User: The target is a DUF2299 domain-containing protein from the TACK group.

Target sequence: MNASRMRDNVERWLIHEGLKFEDIKNPENTFQILVKHAGPAGVPVEIFEPKAQQGVLVIGSKVNMKNNQIARYLGFSEDEKAKFEKKVADYCYTIQAINKNTTEDGKRKIGVYVVLDKEGNINQQELFDAMDRVSEMHEKTARFLMKTF

Starting nanobody, numbered sequentially like the target: DVQLVESGGGLVQAGGSLRLSCAASGFTFSNYIMYWGRQAPGKGREWVSGIDGSGSVTAYASSVKGRFTISRDNAKNTLYLQMNNLKPEDTALYYCVKEKGDSDSFLSSSEPSNYWGQGTQVTVSS

Expert: All structures and binding changes here are computed predictions, not laboratory measurements.

User: Help me understand how Asn31→Arg with Thr58→Phe affects recognition. The binder's Asn31, in CDR1, makes a backbone hydrogen bond to target Gly106, and its Thr58, in CDR2, grazes target Ala71 and Leu74.

Expert: Predicted recognition is essentially the same, so the starting design stays. Arg31 only brushes target Thr103 and Gly106, Phe58 remains peripheral, and binder Ala59 loses its packing on target Leu74. Neither larger side chain seems to find anything to grip.

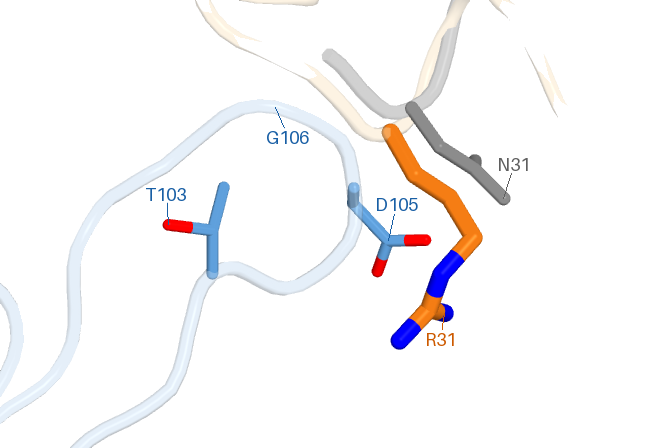
Asn31→Arg near target Thr103, Asp105 and Gly106, with the old side chain gray, the new one orange and target residues blue. The close-ups each come from a single predicted structure, whose polar contacts are dashed; some don't hold up in repeat predictions, and the text doesn't count them.

User: What do Ala59→Leu and Phe106→Tyr do to binding? Ala59 in CDR2 rests on target Leu74, and Phe106 in CDR3 packs against target Phe48, Val58, Lys100 and Tyr113.

Expert: They weaken predicted binding sharply and are dropped. No reliable pose emerges. A hydroxyl may be costly in the largely hydrophobic patch around binder residue 106, but either mutation could be responsible.

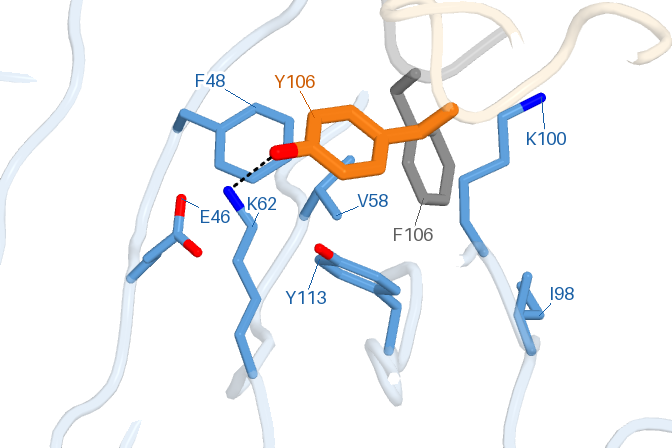
Phe106→Tyr with target residues including Phe48, Val58, Lys100 and Tyr113.

User: Briefly, what is the expected effect of Tyr32→Lys? This CDR1 tyrosine just reaches target Gly106.

Expert: Little effect is expected, and it is not kept. Lys32 makes no lasting contact, though binder Ser56 gains a hydrogen bond to target Lys107. The ring apparently contributes little.

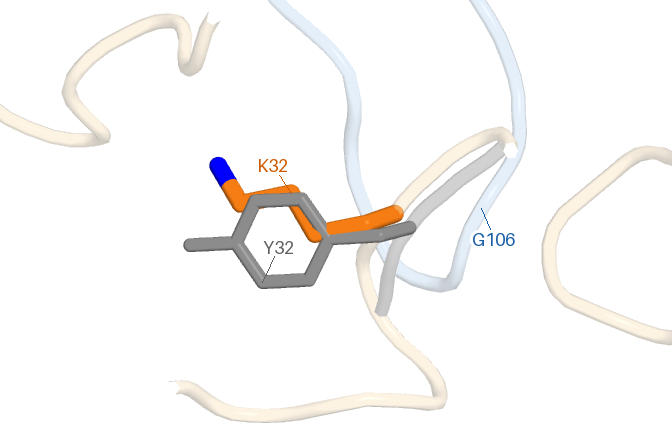
Tyr32→Lys beside target Gly106.

User: State whether Tyr32→Asn, replacing the same lightly touching ring, is favourable or unfavourable.

Expert: Neither; it is predicted to be neutral, so tyrosine stays. Asn32 also has no stable contact. With aromatic, charged and small polar residues faring alike, this position probably lies outside the working interface.

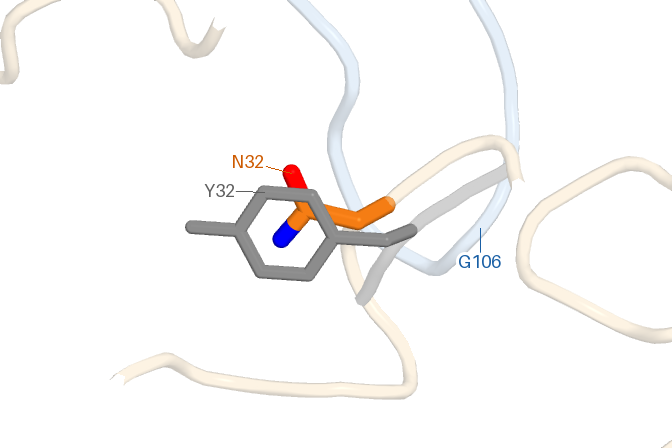
Tyr32→Asn beside target Gly106.

User: Tell me if Gly53→Arg compromises binding. This CDR2 glycine skims target Asp105 and Gly106.

Expert: Yes, predicted binding is severely compromised, and glycine stays. The mutant has no dependable pose. Glycine probably lets the two loops approach closely, leaving no room for arginine despite the nearby acid.

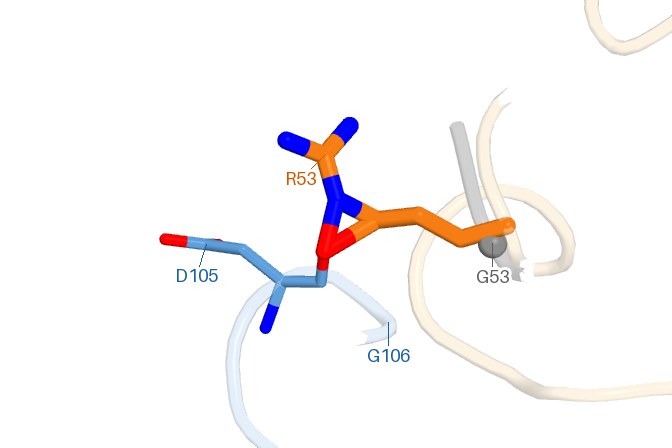
Gly53→Arg beside target Asp105 and Gly106.

User: Do Asp102→Asn and Phe106→Leu strengthen the binder's hold? In CDR3, Asp102 packs on target Thr102, hydrogen-bonds to the Thr103 backbone and forms a salt bridge with Arg108, while Phe106 occupies the patch around target Phe48.

Expert: No, predicted binding stays roughly where it was, and neither is kept. Asn102 loses the salt bridge but packs on target Asn101 and Thr102 and bonds to the Asn101 backbone. Leu106 retains phenylalanine's partners. This suggests that the charge at 102 is dispensable and that the patch accepts another hydrocarbon side chain.

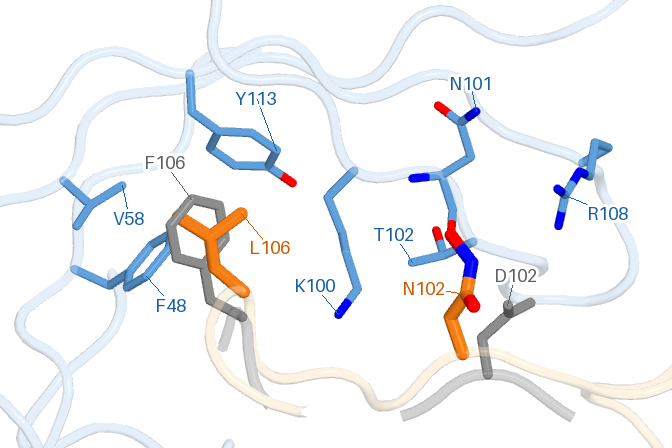
Phe106→Leu and Asp102→Asn with target Phe48, Val58, Lys100, Asn101, Thr102, Arg108 and Tyr113.

User: How do Tyr35→Ala and Val57→Thr affect recognition? Tyr35 in CDR1 packs on target Leu74 and hydrogen-bonds to Lys81. Val57 in CDR2 lies against Asn67, Ile70 and Ala71 of a target helix.

Expert: Predicted recognition suffers badly, so both are discarded. Ala35 loses its hold on the target, Thr57 packs on target Ile70, Ala71 and Leu74, and binder Ala59 slips off Leu74. Removing a ring and adding a hydroxyl could each spoil the cover over this hydrophobic helix face.

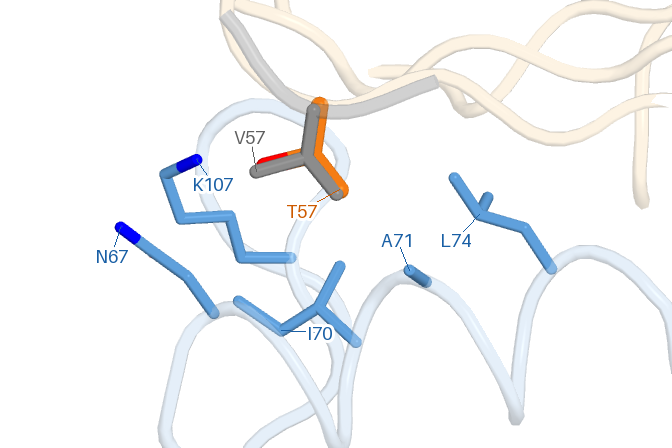
Val57→Thr with target Asn67, Ile70, Ala71, Leu74 and Lys107.

User: What do Asp52→Pro and Ser105→Asp do? Asp52 in CDR2 pairs with target Lys107. Ser105 in CDR3 touches target Glu28 and makes a backbone hydrogen bond to Lys100.

Expert: They greatly weaken predicted binding and are not kept. No trustworthy pose is found. Proline removes a salt bridge and constrains the backbone, while aspartate could repel target Glu28. Either might explain the loss.

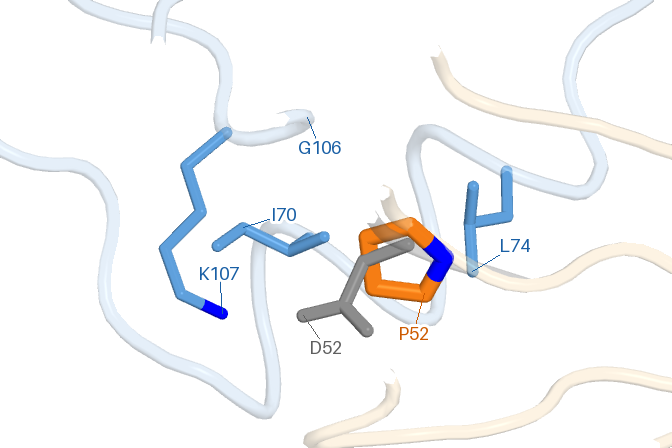
Asp52→Pro, laid onto the earlier design's pose, with target Ile70, Leu74, Gly106 and Lys107.

User: What is the expected effect of Asp102→Tyr, replacing the acid that contacts target Thr102, Thr103 and Arg108?

Expert: It is expected to enhance binding, and this mutant becomes the best design so far. Tyr102 packs on target Asn101, Thr102 and Arg108 and hydrogen-bonds to Glu85 and Arg108. Binder Ser56 also bonds to target Lys107. The ring likely supplies packing surface and a reach to Glu85 that aspartate and asparagine lack.

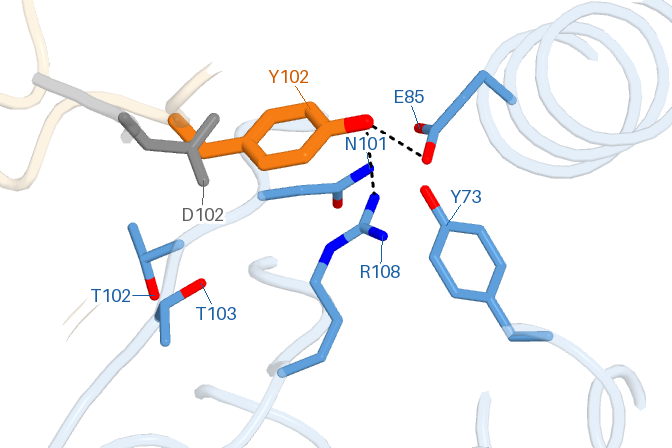
Asp102→Tyr with target residues including Glu85, Asn101, Thr102 and Arg108.

User: State whether Ile33→Arg with Glu99→Tyr is favourable. Ile33 in CDR1 packs on target Tyr73 and Leu74. Glu99 in CDR3 hydrogen-bonds to target Tyr73 and forms a salt bridge with Lys81.

Expert: It is predicted to be strongly unfavourable, so the best design so far stands. The complex cannot be modelled with confidence. Plausible causes are a charge placed against hydrophobic residues and the loss of an acid beside target Lys81, but they cannot be separated.

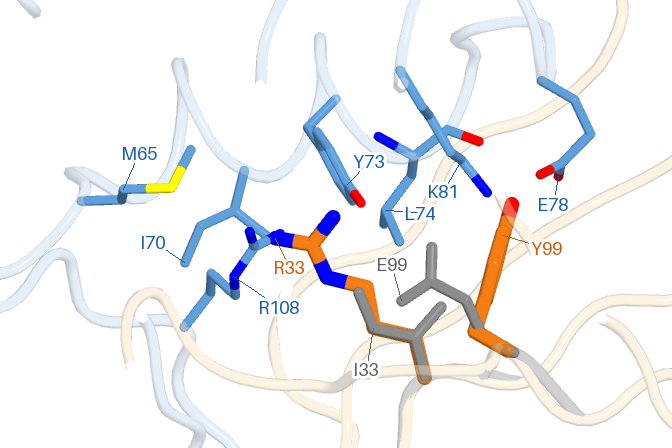
Ile33→Arg and Glu99→Tyr, laid onto the earlier design's pose, with target residues including Tyr73, Leu74, Lys81 and Arg108.

User: Tell me if Tyr35→Leu and Leu107→Phe compromise binding. Tyr35 contacts target Leu74 and Lys81, and Leu107 in CDR3 leans on target Gln53.

Expert: They don't; predicted binding strengthens, and both join Tyr102 in the best design so far. Phe107 packs on target Pro50, while Leu35 only grazes Leu74 and Lys81. Target Arg108 gains packing from binder Ile33 and a salt bridge with binder Glu99. Aromatic rings sit well on proline, and the smaller residue at 35 may let its neighbours settle closer, though neither mutation can be credited alone. Tyr35's hydrogen bond appears dispensable.

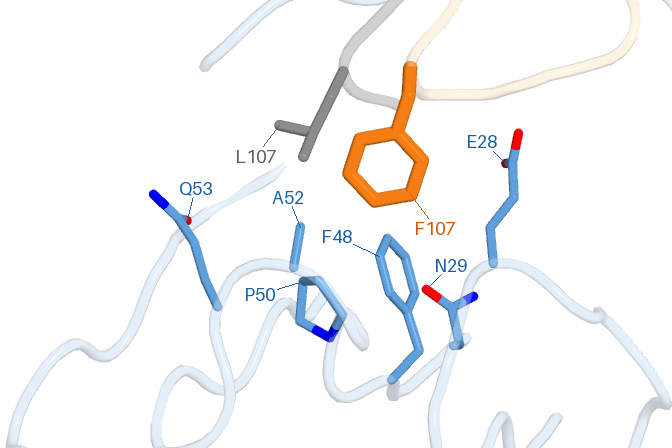
Leu107→Phe with target residues including Phe48, Pro50 and Gln53.

User: Do Ala59→Met and Glu99→Gln strengthen the hold? Ala59 rests on target Leu74, and Glu99 now engages target Tyr73, Lys81 and Arg108.

Expert: No, predicted binding gets much weaker, and both are dropped. There is no convincing pose. Glutamine keeps glutamate's shape but cannot form its salt bridges. Both mutants lacking this acid fare badly, which points to its charge, although each carries another mutation.

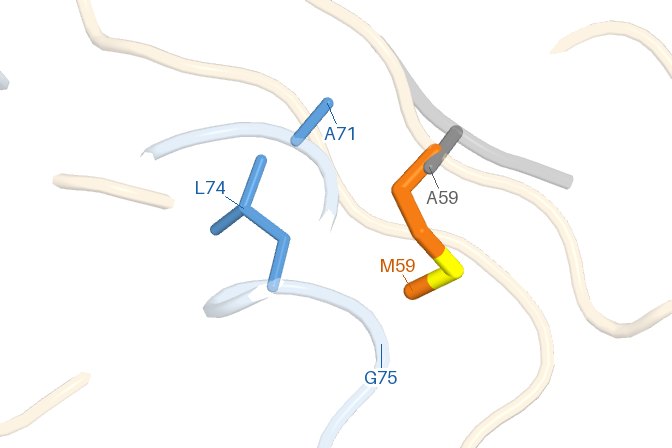
Ala59→Met beside target Ala71, Leu74 and Gly75.

User: Help me understand the effect of Ser105→Arg. The serine currently hydrogen-bonds to target Glu28.

Expert: Predicted recognition looks much the same, so serine stays. Arg105 forms a salt bridge with target Glu28 and a backbone bond to Lys100, but hydrogen bonds from binder Glu99 to target Tyr73 and from binder Phe106 to target Lys100 disappear. The gains and losses may simply cancel.

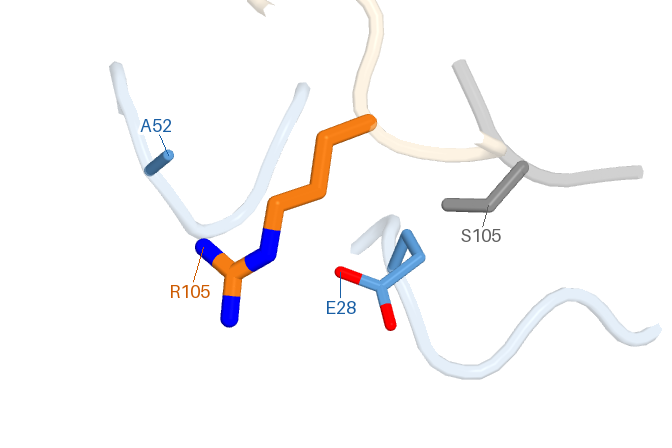
Ser105→Arg near target Glu28 and Ala52, with the old binder laid onto the new pose.

User: What do Tyr102→Leu and Phe106→Trp do to binding? Tyr102 contacts target Glu85, Asn101, Thr102, Thr103 and Arg108, and Phe106 packs on target Phe48, Lys100 and Tyr113.

Expert: They weaken it in the prediction, and neither is kept. Leu102 retains only the packing on target Asn101 and Thr102. Trp106 packs on target Phe48, Val58 and Tyr113 and keeps a backbone bond to Lys100. Losing tyrosine's reach is a likely cost, though tryptophan's bulk may contribute.

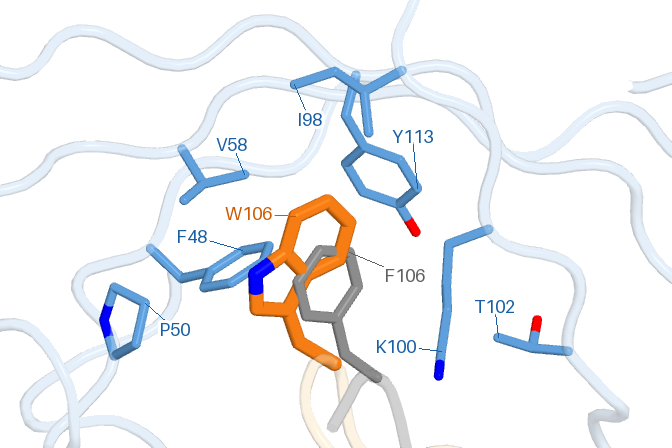
Phe106→Trp with target residues including Phe48, Val58, Lys100 and Tyr113.

User: What should I expect from Thr58→Tyr with Gly101→Asp? Thr58 brushes target Ala71 and Leu74, and Gly101 in CDR3 brushes target Arg108.

Expert: They are expected to diminish binding and are left out. Tyr58 stays peripheral, and Asp101 finds no steady partner. Despite new contacts with target Tyr73 and Glu78, binder Ile33 leaves target Arg108, and binder Gly53 and Ser54 lose their backbone bonds to target Gly106. Since an earlier mutant tolerates a ring at 58, the lost glycine flexibility is the likelier, but unproven, cause.

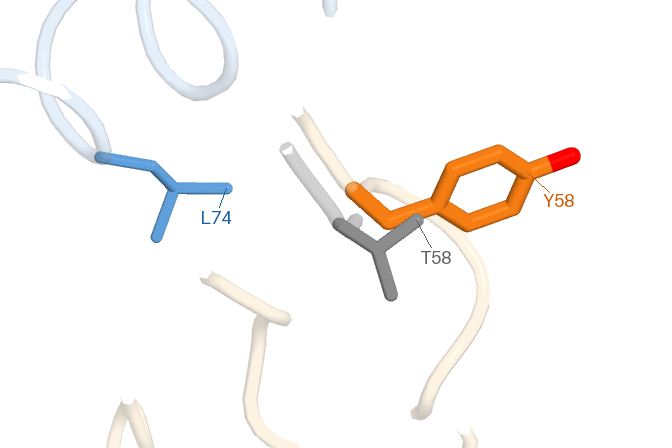
Thr58→Tyr beside target Leu74.

User: Is Ser54→Ala favourable or unfavourable? This CDR2 serine makes a backbone hydrogen bond to target Gly106 and packs on Lys107.

Expert: Neither; it looks neutral in the prediction and is not adopted. Alanine preserves both contacts, so the hydroxyl seems unnecessary.

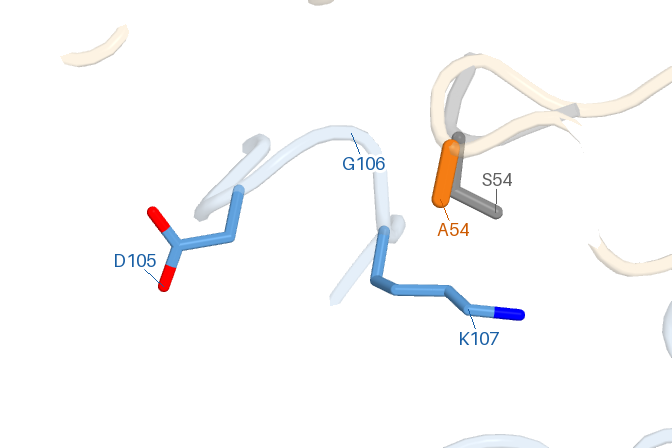
Ser54→Ala with target Asp105, Gly106 and Lys107.

User: Tell me if Ala59→Trp and Ser110→Asp compromise binding. Ala59 sits on target Leu74, while Ser110 in CDR3 has no regular contact.

Expert: They don't; they strengthen predicted binding, and both are kept. Trp59 covers target Leu74 and Gly75, and Asp110 forms a salt bridge with target Lys100. The binder's framework Trp47 shifts from Leu74 and Gly75 to target Glu78, and binder Phe106 adds packing on target Val115. A flat ring may suit the helix surface at a glycine, and the acid complements the lysine, but their shares are unknown. Bulk at 59 alone seems not to explain the earlier losses with leucine and methionine.

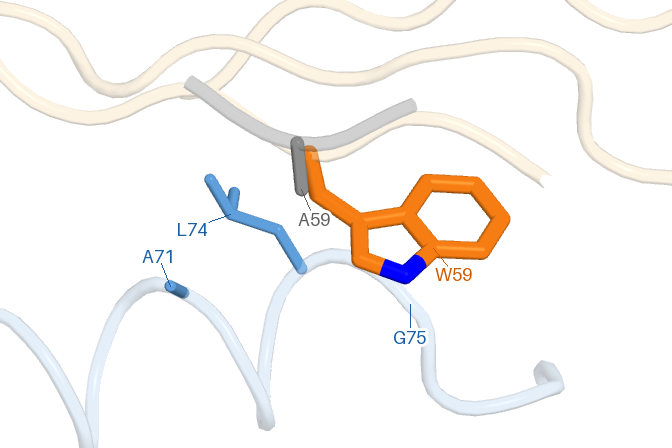
Ala59→Trp against target Ala71, Leu74 and Gly75.

User: Which design is best overall, and what does this target want?

Expert: The best carries Tyr35→Leu, Ala59→Trp, Asp102→Tyr, Leu107→Phe and Ser110→Asp. It is predicted to bind far better than the start, with a confidently modelled interface.

Final sequence: DVQLVESGGGLVQAGGSLRLSCAASGFTFSNYIMLWGRQAPGKGREWVSGIDGSGSVTWYASSVKGRFTISRDNAKNTLYLQMNNLKPEDTALYYCVKEKGYSDSFFSSDEPSNYWGQGTQVTVSS

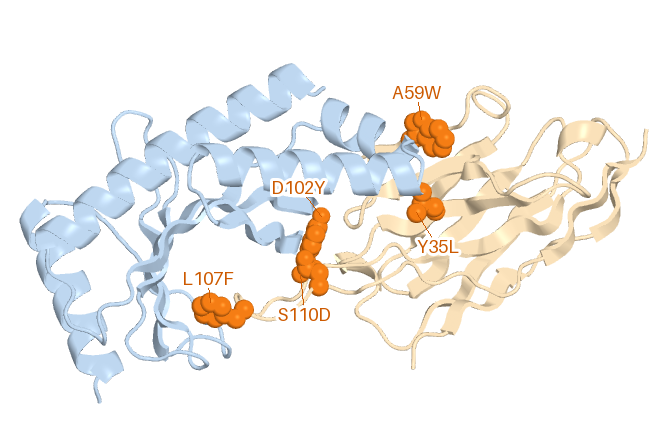
The whole final complex, with the target pale blue, the binder pale orange and side chains that differ from the start as orange spheres.

The predictions favor hydrophobic cover on two target surfaces. Binder Ile33, Val57 and Trp59 lie along the helix bearing Ile70, Tyr73 and Leu74. Binder Phe106 occupies the strand patch of Phe48, Val58, Tyr113 and Val115, where leucine also seems tolerated, and binder Phe107 rests on target Pro50.

Around these, they favor acids at binder positions 52, 99 and 110, facing target Lys107, Lys81 and Lys100 respectively. Binder position 102 does best with tyrosine, which both packs and hydrogen-bonds to target Glu85 and Arg108. The substitutions at binder positions 31, 32 and 54, and arginine at 105, bring no predicted gain.

The clearest thing to avoid is a large residue such as arginine in place of binder Gly53. With less certainty, because the evidence comes from paired mutations, the predictions also discourage removing the binder's acids at 52 and 99, replacing Gly101, cutting residue 35 down to alanine, placing an acid at 105, or putting polar groups at 33, 57 and 106.